A nanobody against a bacterial SpoVT-AbrB domain-containing protein

The starting design is a 118-residue nanobody that lies against a mostly helical surface of a bacterial SpoVT-AbrB domain-containing protein, touching it with all three CDR loops and part of its framework. All structures and outcomes here are computed predictions, and no affinity has been measured.

Target sequence, possibly one domain of the protein: MKTRRITKIRAGEDLFTSTGVSRIKVTKEGKVECLEIPITSTGISELIDAFRRDAPKPPVKNVKVTPDSELGRQMRISRNEWVKMPDLTDPEYIKAKEKHDSDLGLAIVLKGLAVEIEDESGNLVTDDQEKIRILKERGLTGEQFSQLVDDITNLTRWTEEEEARFFA

Starting nanobody: QVQLVESGGGLVQPGGSLRLSCVDSRSLFFLSKKNWYRQAPGKERELVAALRNSGKTNYADSVKGRFTISRDNAKNTVYLQMRDLKPEDTAVYYCNLRLYDPKEEDPWGQGTQVTVSS

Structure prediction before any mutation:
Amino acid sequence: MKTRRITKIRAGEDLFTSTGVSRIKVTKEGKVECLEIPITSTGISELIDAFRRDAPKPPVKNVKVTPDSELGRQMRISRNEWVKMPDLTDPEYIKAKEKHDSDLGLAIVLKGLAVEIEDESGNLVTDDQEKIRILKERGLTGEQFSQLVDDITNLTRWTEEEEARFFA
Amino acid sequence: QVQLVESGGGLVQPGGSLRLSCVDSRSLFFLSKKNWYRQAPGKERELVAALRNSGKTNYADSVKGRFTISRDNAKNTVYLQMRDLKPEDTAVYYCNLRLYDPKEEDPWGQGTQVTVSS
């Protein structure tokens, strides 16, 4: 691991941005190939924070919890209690959450891809809806898309496995 | 306020099966890194299964081939399907869902007891 001591932080400097690659498997003519797609954390934390603020909230319901139920034992209650709980099964909430999560995933990929996207005429694409169209028409699968989301968000957050590799 | 709830534990005979569930009421569940840990009496908590948003999984060697981690993003739920249970699997099982946000602590659930005995 490379260590770098800094003594100044300057406005406009990309000091805290992480970069990496997402490795996407494709099959061409019966052979598995790996695409290495550059990715960046620039603006990803702010994007996620903005989406979290606007996230759909489930409706609240009152649930009767008994001491003998699994939840009641975990909560260590001694009598029946009415507990306010989010209703994650509400159909309108589920629909809103699925749309919100899908929109966030798209936004993460659009912001975190460190590649230029060109249209059919070779022109640089800057419009987000046009970028989405091109990615989908070029055959980006749901699994490949999920891999991109995961790799980009991992640039902004470590795991216990990643932490162990750093300090091993 | 209850945010993470494990369930599905219980007493089971060797060779039996259980499915554990962990429901997380927080937003952005789909971005979370989903982990199952267990802690037997007198032992340190150990990672048993991990699932990433991409679908990538990892398992402790002691449970590989017997345990399967999965999720249902619509229900904010992560599962641990345990098969061919053995007495050494006896422990309190915890989920740990690491959401994106460096300013938030990653919560632990309260755990669910699994006991495997004849």
């Amino acid at each position: 691991m490379k260590t770098r001591r800094i003594t100044k932080i300057r406005a406009g400097e990309d000091l805290f941005t992480s970069t990496g690659v997402s490795r996407i498997k494709v099959t061409k003519e019966g052979k598995v190939e790996c695409l290495e797609i550059p990715i960046t954390s620039t603006g990803i934390s702010e994007l996620i924070d903005a989406f979290r603020r606007d996230a759909p909230k489930p409706p609240v319901k009152n649930v009767k919890v008994t001491p003998d139920s699994e939840l009641g034992r975990q909560m260590r209650i001694s009598r029946n209690e009415w507990v306010k709980m989010p209703d994650l099964t509400d159909p309108e909430y589920i629909k809103a959450k699925e749309k919100h999560d899908s929109d966030l995933g798209l936004a993460i990929v659009l912001k975190g891809l460190a590649v230029e996207i060109e249209d059919e005429s070779g022109n640089l694409v800057t419009d987000d809806q046009e970028k989405i169209r091109i990615l989908k028409e070029r055959g980006l699968t749901g699994e490949q898309f999920s891999q991109l989301v995961d790799d980009i968000t991992n640039l902004t957050r470590w795991t216990e496995e990643e932490e162990a590799r750093f300090f091993a | 306020q209850v945010q993470l709830v494990e369930s599905g534990g219980g007493l089971v005979q060797p060779g039996g099966s259980l499915r554990l569930s962990c429901v997380d009421s927080r937003s952005l569940f789909f971005l979370s890194k989903k982990n199952w840990y267990r802690q037997a009496p007198g032992k340190e908590r150990e990672l048993v299964a991990a699932l990433r948003n991409s679908g990538k999984t990892n398992y402790a060697d002691s449970v590989k081939g017997r345990f399967t981690i999965s999720r249902d993003n619509a229900k904010n739920t992560v599962y641990l399907q345990m098969r061919d249970l053995k007495p050494e699997d006896t422990a309190v099982y915890y989920c740990n869902l690491r959401l994106y946000d460096p300013k938030e602590e990653d919560p632990w659930g309260q755990g669910t007891q699994v006991t495997v005995s004849s």

Residues are numbered sequentially along each chain, without an antibody numbering scheme. In CDR1, L28 rests against target R52, F30 against target D101 and L104, and L31 against target I48 and I108, while K33 hydrogen-bonds to target N154. In CDR2, N53 and S54 meet the target helix bearing S146, Q147 and D150. CDR3 places Y100 against target S45 and I48 and forms salt bridges from D101 to target R52 and from D106 to target R157. The framework adds hydrogen bonds to target E70, Q74 and K97.

The first candidate, D106->W in CDR3, is about as likely to bind as the starting design, by the model. The salt bridge to target R157 disappears and the tryptophan finds no lasting partner, although the backbone of binder Y100 gains a hydrogen bond to that arginine. The ion pair seems dispensable or replaceable, and D106 is kept.

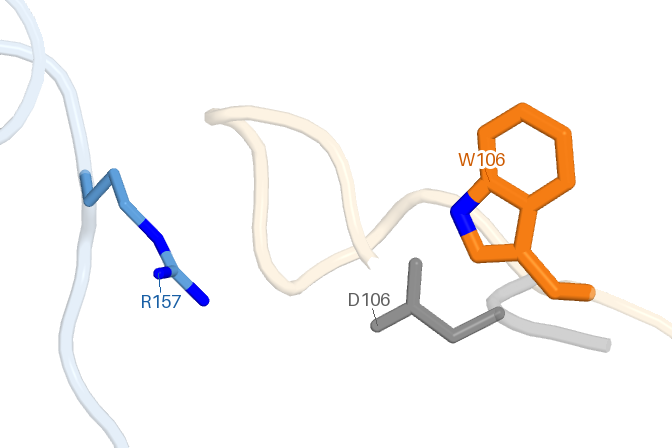
D106->W beside target R157, with the old side chain in gray, the new one in orange and target residues in blue. The close-ups each come from a single predicted structure, whose polar contacts are dashed; some don't hold up in repeat predictions, and the text doesn't count them.

With S32->N in CDR1, the model finds the nanobody more likely to bind. Neither serine nor asparagine makes steady contact with the target, and binder Y100 loses its contact with target S45, so the contacts do not explain the gain. An effect on the shape of the loop is possible. This candidate becomes the best design so far.

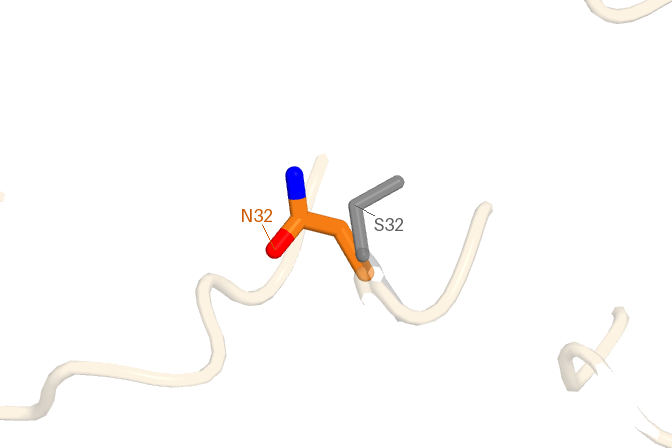
S32->N, with no target residue close enough to be drawn.

L31->S/D106->S makes binding far less likely, by the model. Before the change, L31 lies against target I48 and D106 pairs with target R157; afterwards the nanobody cannot be placed reliably on the target. Since the salt bridge was given up earlier without cost, suspicion falls on replacing a hydrophobic leucine with a small polar serine, but this pair cannot separate the two changes. Both are discarded.

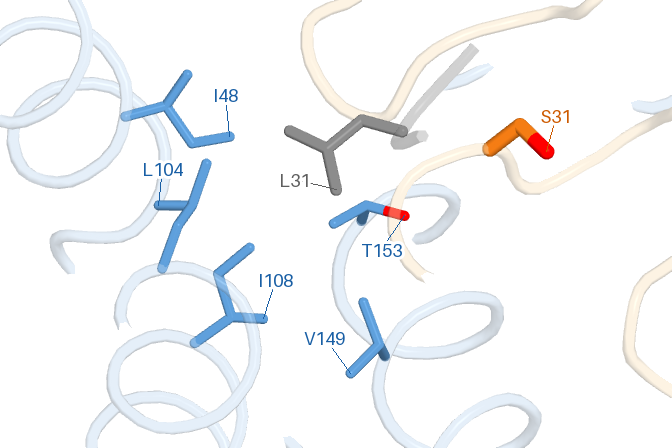
L31->S with target I48, L104, I108, V149 and T153.

The single change L31->D is also far less likely to bind than the best design so far, according to the model. The leucine's contact with target I48 gives way to a complex with no dependable arrangement. Its surroundings, including target L104, I108 and V149, are largely nonpolar, and an aspartate there would have to shed water with little to compensate its charge. Position 31 appears to be a hydrophobic anchor, and the leucine stays.

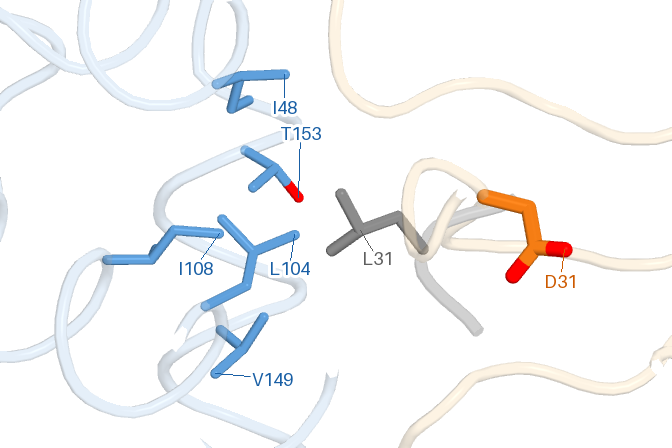
L31->D with target I48, L104, I108, V149 and T153.

K33->S leaves the predicted likelihood of binding about the same. In the best design so far, this CDR1 lysine forms a salt bridge with target E160, whereas serine has no stable contact. The bridge between binder D106 and target R157 goes as well. Such ion pairs may contribute little because water competes for both partners. The change is not adopted.

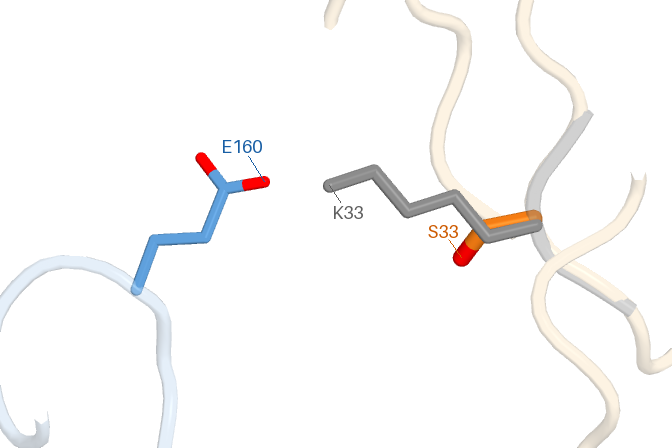
K33->S near target E160.

The candidate S27->V/D106->S is less likely to bind, by the model. In CDR1, valine settles against target R52 and A55, which serine only grazes, while position 106 again loses its bridge to target R157. The nanobody shifts, bringing binder S25 against target P86 and L88 and taking binder R98 out of contact with target R157 and W158. Closer packing in one place may come at the expense of the fit elsewhere, though neither change can be blamed alone. Neither is kept.

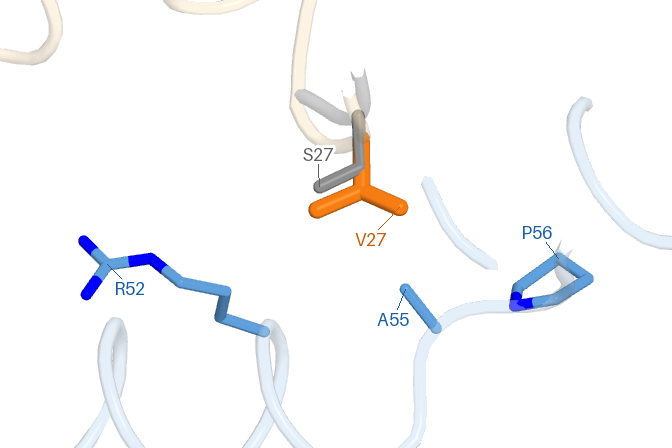
S27->V with target R52, A55 and P56.

For E104->Q in CDR3, the predicted chance of binding is essentially unchanged. Glutamate and glutamine both merely brush target R52, which suggests that the charge matters little at this distance. The glutamate remains.

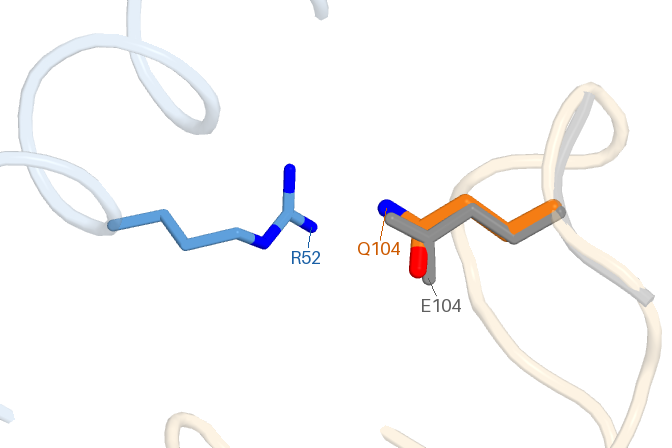
E104->Q near target R52.

By the model, L28->G/D101->N is much less likely to bind. Binder L28 covers target R52 and L104, and glycine leaves no side chain to do so. Binder D101 forms a salt bridge with the same arginine, while asparagine only skirts it; removing the charge also ends a close approach to the like-charged target D49, evidently without enough benefit. The pair strips both packing and charge pairing from target R52, and the share of each in the loss is unknown. Both original residues stay.

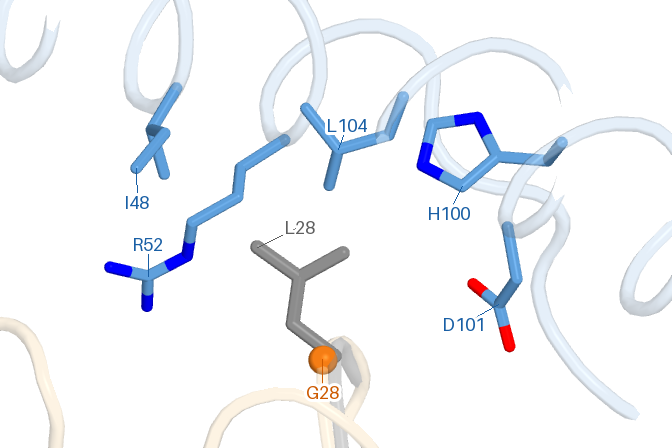
L28->G with target I48, R52, H100, D101 and L104.

N53->R/Y100->E likewise leaves the nanobody far less likely to bind in the model. The CDR2 asparagine hydrogen-bonds to target D150, but arginine lies against target V149 instead, despite the acidic partner available nearby. In CDR3, glutamate gives up the tyrosine's contact with target I48 and hardly reaches target R157, and binder R98 loses its hold on target R157 and W158. Either lost hydrogen bonding or lost nonpolar contact could account for the result, and the pair is rejected.

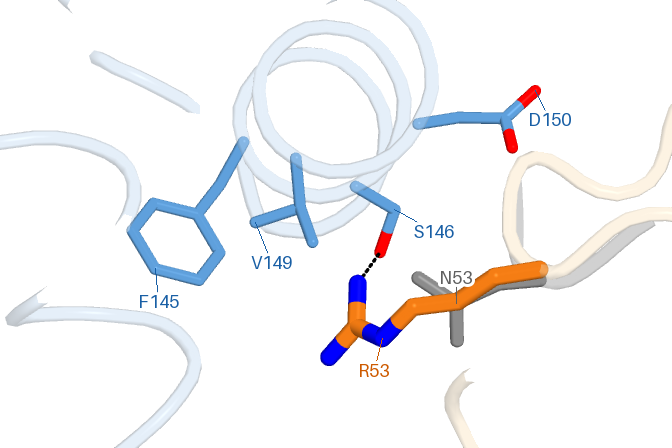
N53->R with target F145, S146, V149 and D150.

N32->A/P102->S is neither more nor less likely to bind, by the model. Position 32 still has no steady partner. In CDR3, proline's contact with target R157 is replaced by a glancing approach of serine to target R52. Binder R98 loses contacts with target R157 and W158, while binder S25 gains them with target P86 and L88. Asparagine thus does not seem uniquely required at position 32, but the best design so far retains it, along with P102.

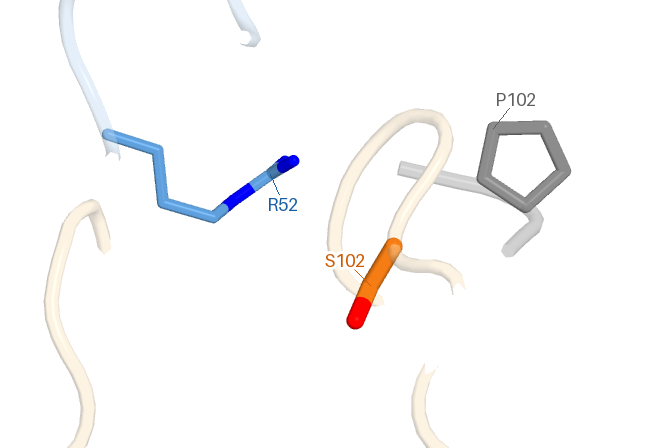
P102->S near target R52, with the old binder laid onto the new pose.

P102->A on its own also leaves binding about as likely in the model. Alanine keeps only a faint contact with target R157, where proline fits snugly. Meanwhile the backbone of binder D101 hydrogen-bonds to that arginine and binder K103 pairs with target D49. The loop appears able to exchange one set of contacts for another, and the change is not carried forward.

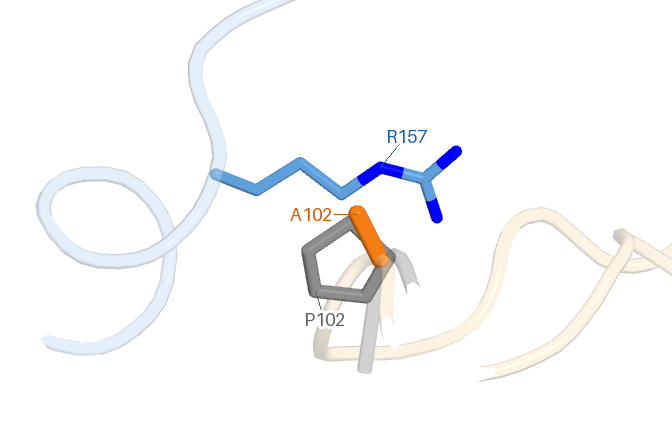
P102->A beside target R157.

The candidate K33->I/L99->G is more likely to bind, by the model. Isoleucine trades the lysine's salt bridge to target E160 for packing against target R157 and W158. Glycine at CDR3 position 99 loses the backbone hydrogen bond to target R157, but the backbone of binder L31 now makes one. Binder L47 also meets target F166, and binder S25 reaches target L88. A branched nonpolar side chain plausibly suits the tryptophan ring and the hydrocarbon stem of the arginine, and glycine may let CDR3 make room, although neither change is tested alone. Both join N32 in the best design so far.

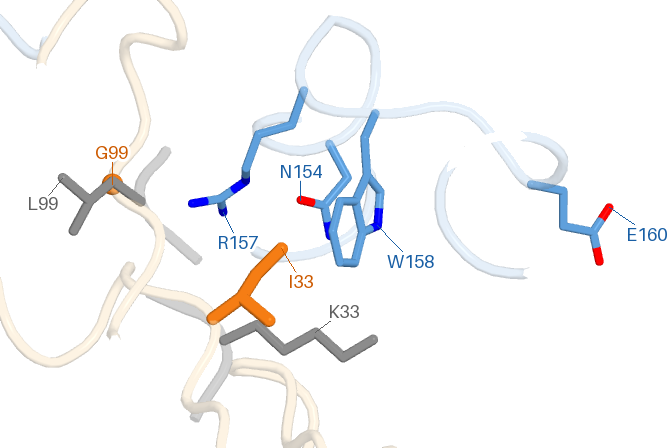
K33->I/L99->G with target N154, R157, W158 and E160.

Against this new reference, N58->R makes no appreciable difference to the modelled chance of binding. The CDR2 asparagine rests on target F167, whereas arginine finds no regular partner. Binder L31 gains contact with target T153, and the backbones of binder N53 and S54 hydrogen-bond to target D150, perhaps offsetting the loss. N58 is retained.

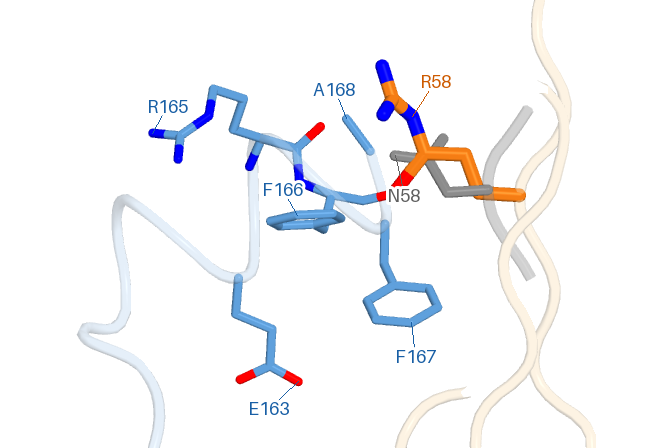
N58->R with target E163, R165, F166 and F167.

L31->Y/I33->A is far less likely to bind, the model predicts. Tyrosine keeps neither the leucine's packing against target I48 and I108 nor its backbone hydrogen bond to target R157, and alanine loses the contact with target R157 and W158. The nanobody moves, and binder L28 comes away from target R52 and L104. New polar contacts, including a bridge from binder R98 to target E163, do not make up for this. Tyrosine may be too bulky for the leucine's site, which would fit the earlier signs that this position is demanding, but alanine may contribute too. Both changes are dropped.

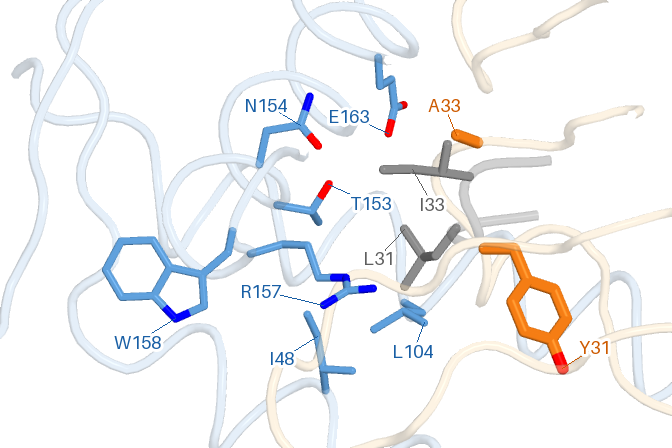
L31->Y/I33->A with target I48, L104, T153, R157 and W158.

With S54->G/Y100->W, binding is predicted to be about as likely as before. Glycine gives up the serine's close fit against target Q147 and D150 and its hydrogen bond to the aspartate. Tryptophan preserves the tyrosine's contacts with target S45, I48 and T153 and adds target R157, while losing target I44 and the hydrogen bond to target T156. The site seems to accommodate a larger ring, but the pair is not taken up.

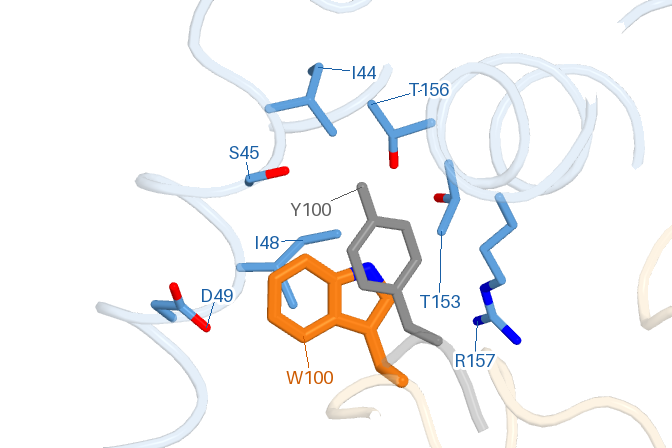
Y100->W with target I44, S45, I48, T153, T156 and R157.

The model rates K56->Y in CDR2 as no more or less likely to bind. Neither side chain engages the target consistently. Elsewhere, binder Y37 and N58 gain hydrogen bonds to target E160 and E161, respectively, while binder I33 parts from target W158 and binder L47 from target F166. These exchanges may roughly cancel, and the lysine stays.

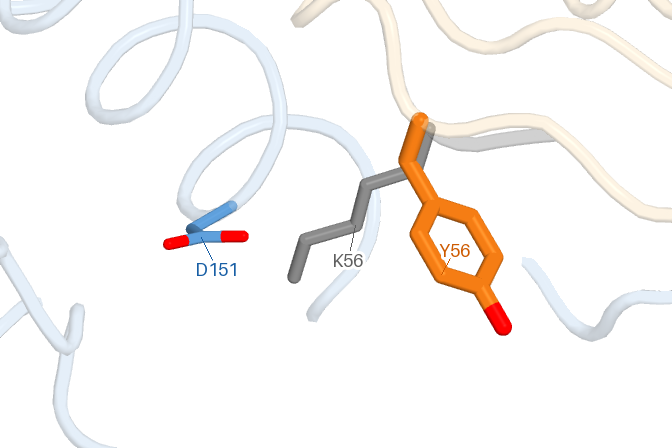
K56->Y near target D151.

Y59->R, also in CDR2, leaves the modelled likelihood of binding much where it was. Tyrosine only grazes target F167 and arginine makes no lasting contact, as might be expected at the rim of an interface. A salt bridge between binder E104 and target R52 lapses without evident cost. The change is set aside.

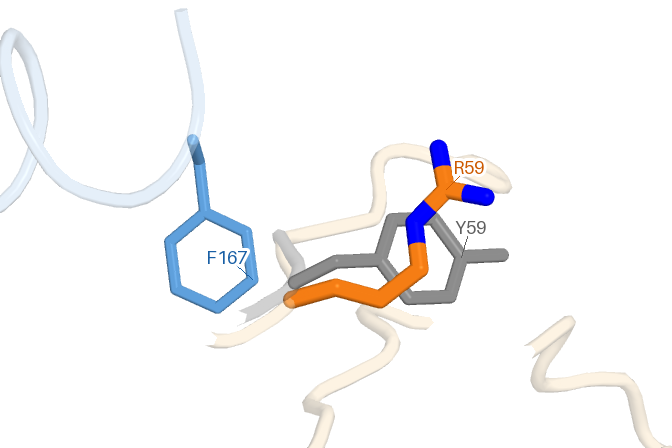
Y59->R near target F167.

Y100->L is about as likely to bind as the best design so far, by the model. Leucine still lies against target I48 and T153 and also meets target R157, but it loses target I44 and S45 and cannot make the hydrogen bond to target T156. Together with the tryptophan candidate, this suggests that nonpolar bulk matters more here than the ring or its hydroxyl. Y100 is kept.

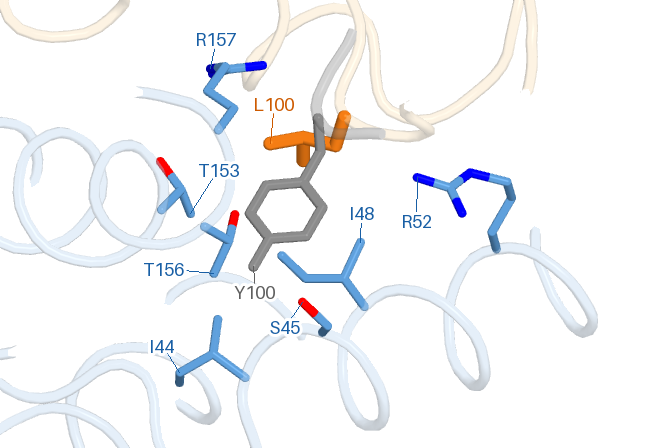
Y100->L with target I44, S45, I48, T153, T156 and R157.

The best design overall carries S32->N/K33->I/L99->G. By the model, it is far more likely to bind than the starting design, and its interface is predicted with confidence.

Final nanobody: QVQLVESGGGLVQPGGSLRLSCVDSRSLFFLNIKNWYRQAPGKERELVAALRNSGKTNYADSVKGRFTISRDNAKNTVYLQMRDLKPEDTAVYYCNLRGYDPKEEDPWGQGTQVTVSS

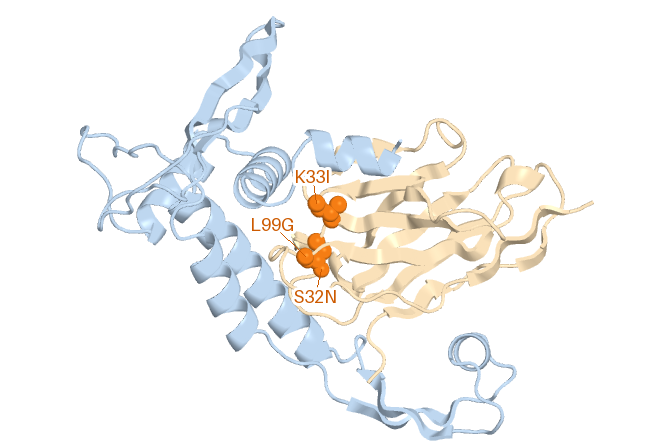
The whole final complex, with the target in pale blue, the binder in pale orange and the side chains that differ from the start as orange spheres.

Against this target, the predictions favor well-fitted nonpolar side chains. The clearest preference is for leucine at binder position 31, against target I48 and I108: aspartate there is very costly, as are the pairs containing serine or tyrosine. Binder position 100 covers target I48 and T153 and accepts tyrosine, leucine or, in a paired change, tryptophan. Isoleucine at 33, accompanied by glycine at 99, is favored against target R157 and W158. Binder L28 and F30 cover target L104, while N53 and S54 offer small polar groups to the helix around target D150. Binder R98 holds target R157, W158 and E162, and the framework keeps its hydrogen bonds to target E70, Q74 and K97.

The predictions argue against a charge at position 31, against removing the leucine at 28 and the acid at 101 together, and against combining arginine at 53 with glutamate at 100. They also disfavor valine at 27 with serine at 106, which displaces the nanobody. They are largely indifferent to the single substitutions tried at binder positions 56, 58, 59, 102, 104 and 106, and favor preserving the hydrophobic contacts over preserving any one peripheral salt bridge.